# Mutations in a minibinder against a Lactococcus DUF658 family protein

A surface rich in lysine and arginine poses a chemical problem: its charges invite acidic partners, yet exposed salt bridges compete with water, and its long side chains also present hydrocarbon to be covered. The site on this Lactococcus DUF658 family protein was such a surface, largely helical and interspersed with nonpolar residues.

Target sequence: MVVKVFDAYIEGEKKTTGTIDEIADYFDISRQSISLWIKNGKDPKKANPKYKHAILNKEKTKELMEQKKKRRAQTSSFCL

Starting 91-residue minibinder: MSEKEEKRLIRRFFKLLKKLKKSNPRAFRLIRSDARDFYKGKISLSDAGDDVEIYLDIEEDDPTAVALAKIVKKLRGSESALASLFRMIAA

All structures, and all judgments of whether binding rose, fell or held, came from computation rather than experiment. Each variant was compared with the parent sequence, meaning the best design up to that point. Mutations always refer to the binder.

## R29K

R29K, in helix 2, was expected to hurt binding. R29 had no persistent target contact and the variant could not be placed reliably, so the contacts left this result unexplained.

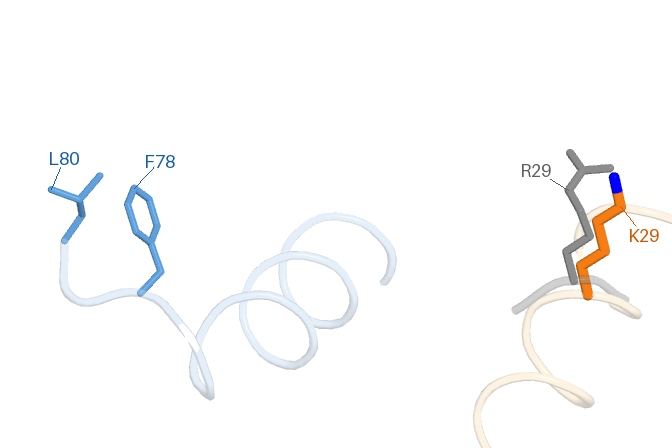
R29K near target F78 and L80, with the old side chain gray, the new one orange and target residues blue. These views use one predicted model apiece and draw its polar contacts as dashes; the text follows the consensus of the predictions, so the two can differ.

## I54Y, I58L and E59M

Predicted affinity fell with these helix 3 mutations. I54 had rested on target V2 and M65, I58 had lain against target L56, K58, T61 and K62, and E59 had paired with those lysines. No reliable pose emerged. Added bulk or lost charge may have been responsible.

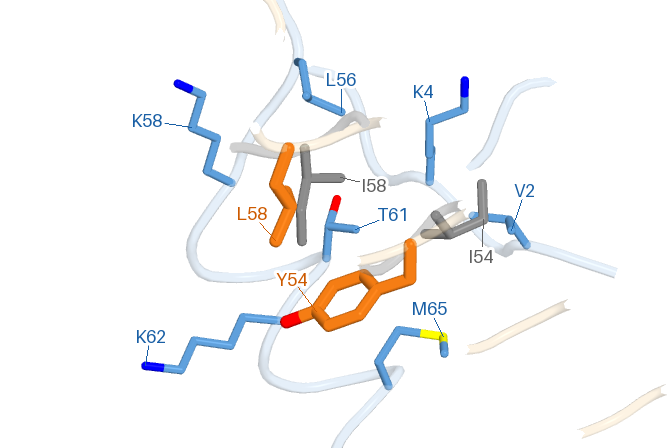
I54Y and I58L with target V2, K4, L56, K58, T61, K62 and M65.

## D34F, I43N and D57T

Combining D34F (helix 2), I43N (loop) and D57T (helix 3) lowered computed binding. D34 had formed salt bridges with target K69 and R72, D57 with target K4, and I43 had leaned on target R72. The new pose was uncertain, but stripping acids from a basic site was a plausible cost.

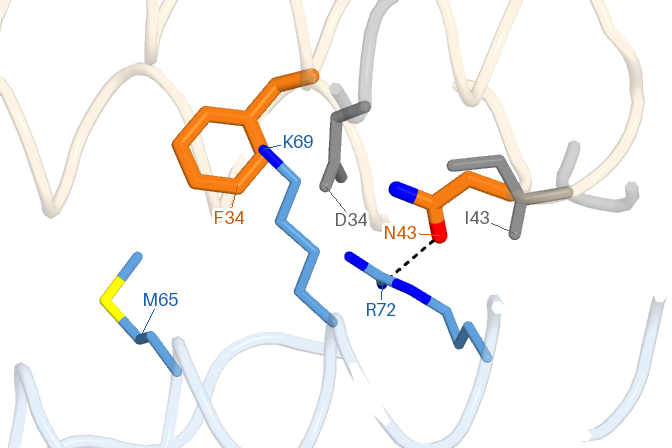
D34F and I43N with target M65, K69 and R72.

## I54T and Y55W

This helix 3 variant was predicted to bind far more tightly and became the parent sequence. T54 kept isoleucine's contact with target M65 but exchanged target V2 for K4. W55, like tyrosine, lay on M65, perhaps covering it better with its larger ring. Binder D47 gained a hydrogen bond to the target M1 backbone and binder E53 a salt bridge to K4, although binder K73 also approached that like charge. Neither mutation was tested alone.

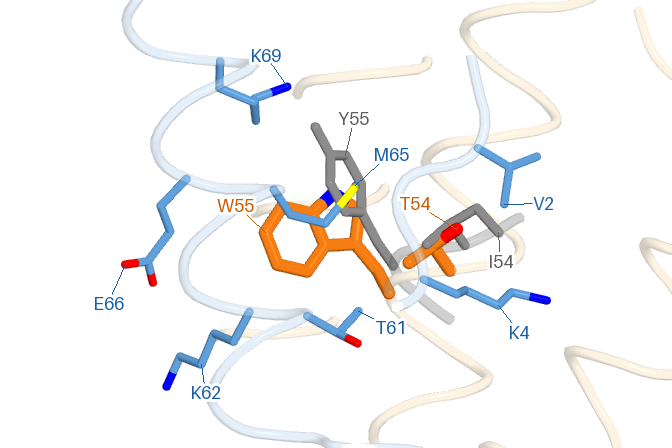
I54T and Y55W with target V2, K4, T61, K62, M65, E66 and K69.

## L30D and I58L

Computed binding went up with L30D (helix 2) and I58L (helix 3), and both were carried forward. L30 had only grazed target K69, whereas aspartate formed a salt bridge with it. L58 added target K58 to isoleucine's contacts with T61 and K62. Binder D37 and E60 gained salt bridges to target R72 and K58, respectively, while binder E53 and K73 lost contact with target K4. Charge pairing and packing could both have contributed.

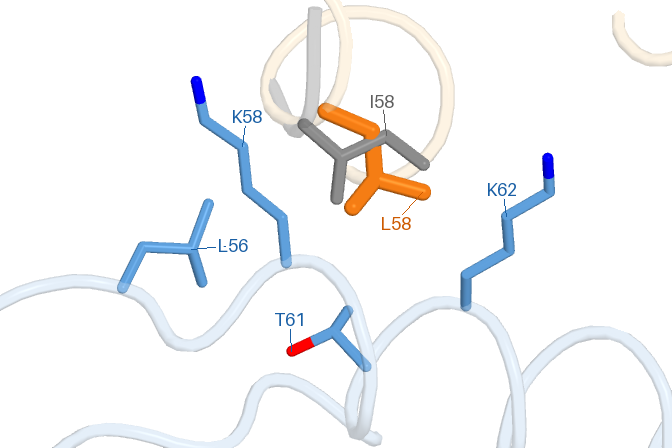
I58L with target L56, K58, T61 and K62.

## R26H and L58K

Predicted affinity dropped sharply with R26H (helix 2) and L58K (helix 3). R26 had sat near the like charge of target K62, and L58 against target K58, T61 and K62. No dependable pose was found. A lysine placed among lysines probably traded packing for repulsion.

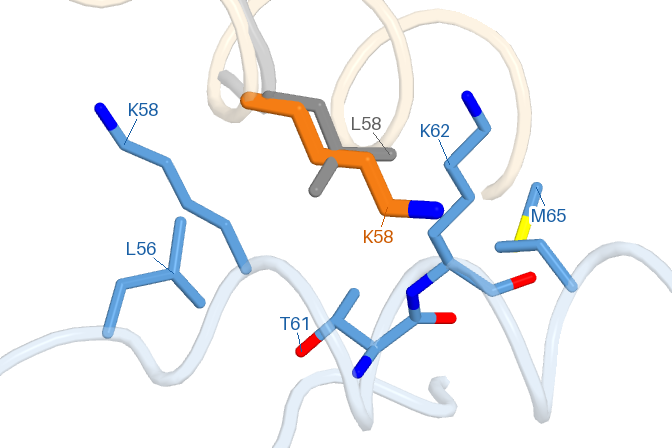
L58K, with the variant overlaid on the earlier pose, beside target L56, K58, T61, K62 and M65.

## W55L

W55L, in helix 3, was predicted to bind much more weakly. Tryptophan had spanned target M65 and K69; leucine reached only M65. The binder shifted: its D30, D34 and D37 lost salt bridges, while D34 and D47 found new ones to target K69 and R72, respectively. The broad ring apparently helped hold the binder in register.

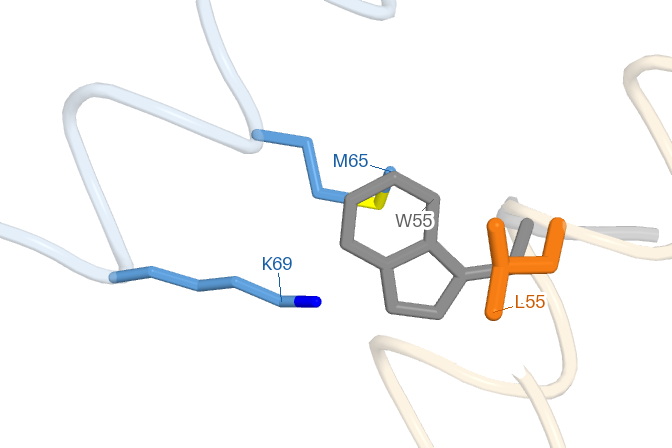
W55L with target M65 and K69.

## D37A and D51K

Computed binding went down steeply with D37A (helix 2) and D51K (helix 3). Both aspartates had paired with target R72, and D51 also with target K68 while touching M65. The variant had no trustworthy pose, consistent with deleting one complementary charge and reversing another.

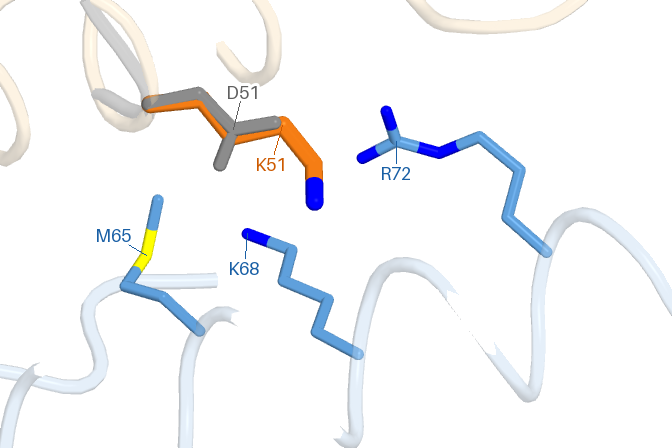
D51K, with the variant overlaid on the earlier pose, beside target M65, K68 and R72.

## D34S, E60N and E79S

D34S (helix 2), E60N (loop) and E79S (helix 5) were together expected to help, and entered the parent sequence. S34 gave up the salt bridge to target R72, only brushing it and K69. N60 replaced a salt bridge to target K58 with a hydrogen bond, and the binder L58 backbone gained another to that residue. Position 79 stayed out of contact. The source of the gain was unresolved, but evidently not every salt bridge was needed.

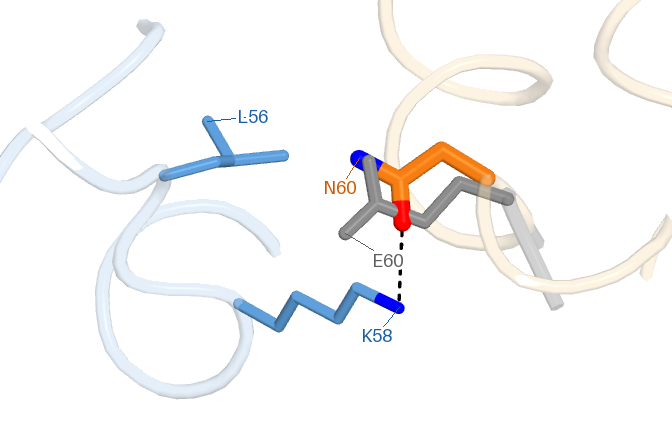
E60N with target L56 and K58.

## E53N and W55F

Predicted affinity fell with this helix 3 pair. Position 53 had no lasting contact before or after. F55 retained target M65 but lost K69, as leucine had, and new salt bridges from binder D47 to target K68 and R72 did not compensate. The smaller ring was a likely cause, though the lost acid may also have mattered.

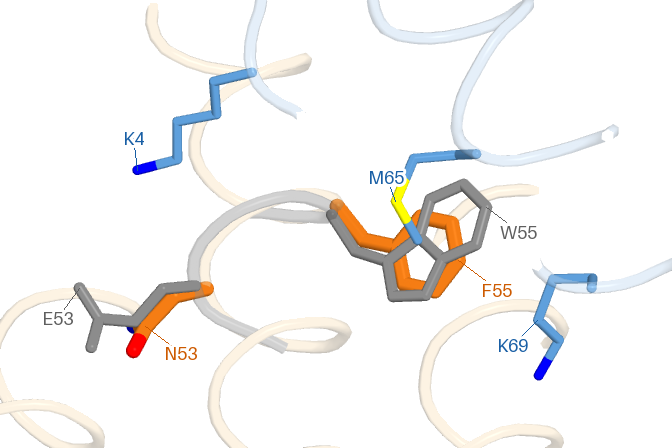
W55F and E53N with target K4, M65 and K69.

## D47E

D47E, in helix 3, left computed binding essentially unchanged and was not kept. Aspartate had hydrogen-bonded to the target M1 backbone, whereas the longer glutamate hardly reached that residue. The bond seemed dispensable, at least with the charge preserved.

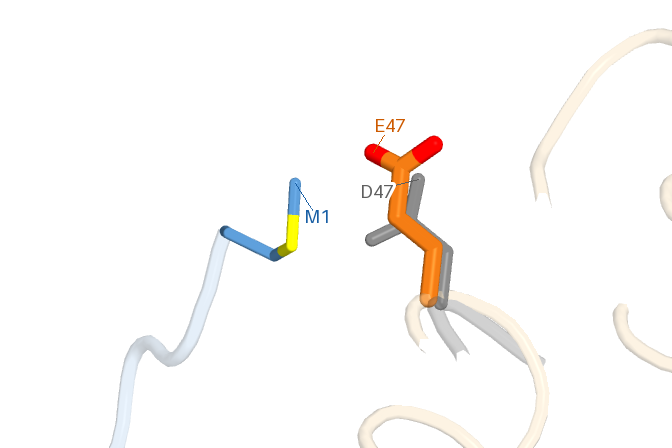
D47E with target M1.

## E53D

Predicted affinity rose with E53D, in helix 3, which joined the parent sequence. Glutamate had lacked a stable contact, but aspartate formed a salt bridge with target K4. Binder D50 also gained a hydrogen bond to the target M1 backbone, and binder D57 settled against target L56. The shorter side chain may have positioned the same charge more precisely.

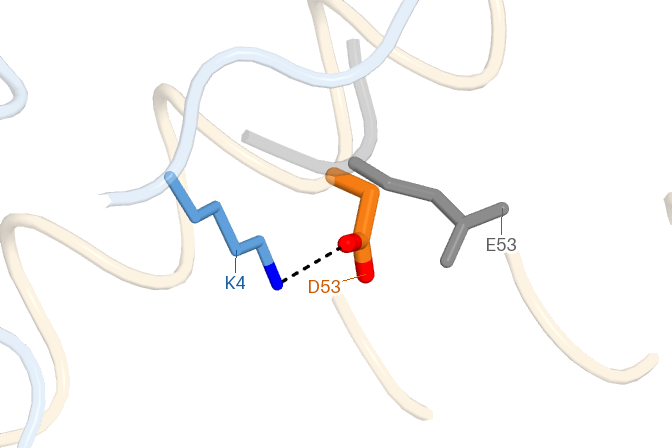
E53D with target K4.

## D37N and D47L

D37N (helix 2) with D47L (helix 3) was expected to hurt binding greatly. D37 had paired with target K69 and R72, and D47 had bonded to the target M1 backbone. The binder adopted a different pose, with N37 skimming target Q32 and L47 lacking a steady partner. Losing these acids together probably unseated it.

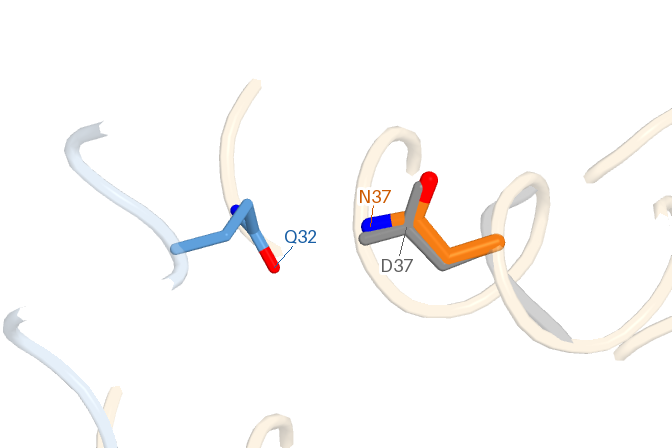
D37N beside target Q32, with the old binder overlaid on the new pose.

## R26H and N60D

With R26H (helix 2) and N60D (loop), computed binding went down. H26 no longer faced the like charge of target K62, and D60 turned the hydrogen bond to target K58 into a salt bridge. However, binder D61 lost its own bridge to K58, binder D53 lost target K4, and binder D57 left target L56. Neighboring acids may have competed for one lysine, though histidine's role was not isolated.

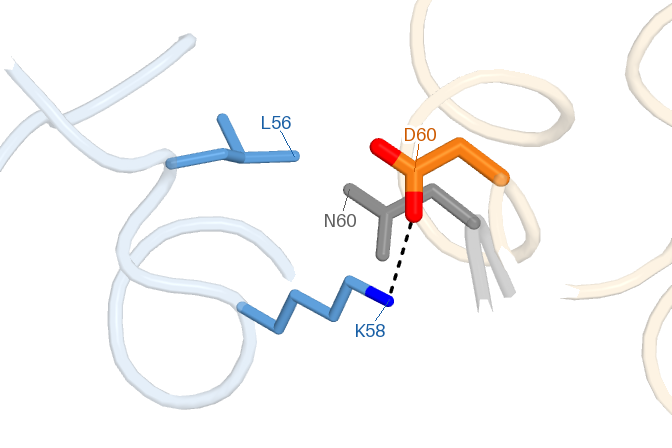
N60D with target L56 and K58.

## R26Q and L58D

This variant, mutated in helices 2 and 3, was predicted to bind far more weakly and could not be positioned with confidence. R26 had been near target K62, and L58 had nestled against target K58, T61 and K62. With either charge at position 58 faring poorly, nonpolar packing seemed important there, although position 26 changed in both variants.

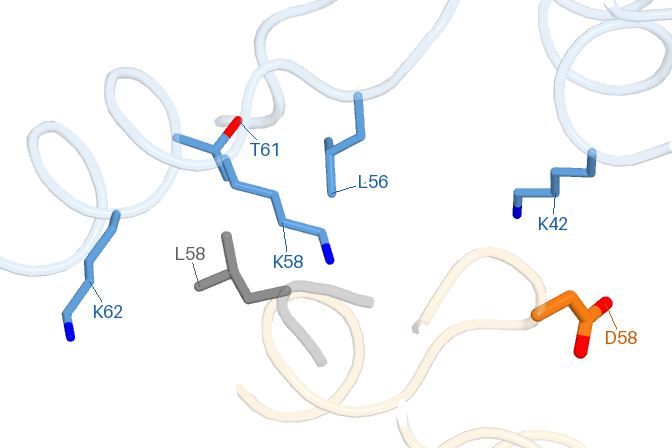
L58D, with the variant overlaid on the earlier pose, beside target K42, L56, K58, T61 and K62.

## S33W

Predicted affinity held about level with S33W, in helix 2, so serine stayed. Tryptophan replaced a hydrogen bond to target K69 with packing against it. Binder D30 regained a salt bridge to K69 but approached the like charge of target E66. These effects may have canceled.

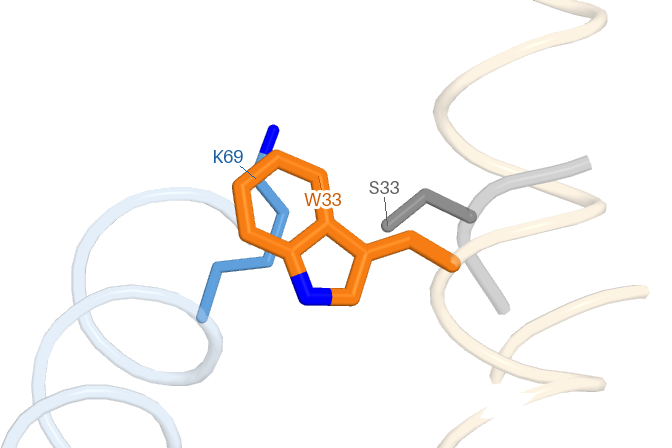
S33W with target K69.

## What the predictions favored

The best design carried L30D, D34S, E53D, I54T, Y55W, I58L, E60N and E79S. It was predicted to bind far more tightly than the start, through a confidently modelled interface.

Final sequence: MSEKEEKRLIRRFFKLLKKLKKSNPRAFRDIRSSARDFYKGKISLSDAGDDVDTWLDLENDDPTAVALAKIVKKLRGSSSALASLFRMIAA

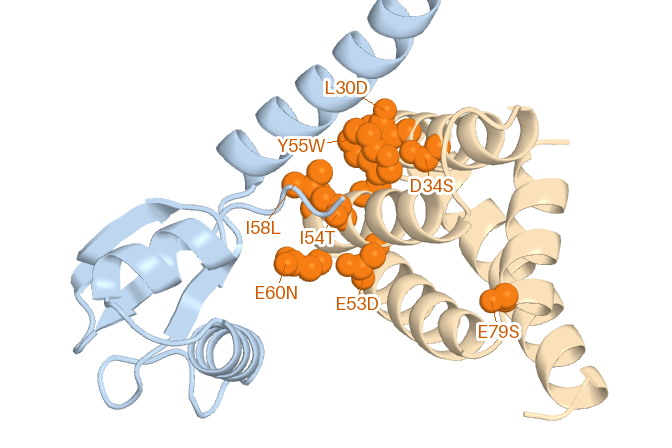
The final complex, with the target pale blue, the binder pale orange and side chains differing from the start as orange spheres.

The predictions favored a packed center on binder helix 3: tryptophan at 55 and a compact threonine at 54 over target M65, and leucine at 58 against target K58, T61 and K62. Binder aspartates flanked it, with D37 facing target K69 and R72, D51 facing K68 and R72, and D53 and D57 facing K4. Near target K58, the favored design placed a neutral N60 beside D61. Binder position 33 tolerated serine or tryptophan, and 47 either acid.

The changes to avoid, mostly inferred from combined mutations, were a smaller side chain at binder position 55, a charge at 58, and loss of the acids at 37 or 51. Even on this basic target, a new salt bridge did not guarantee better computed binding; acids appeared useful where they fitted around the packed center.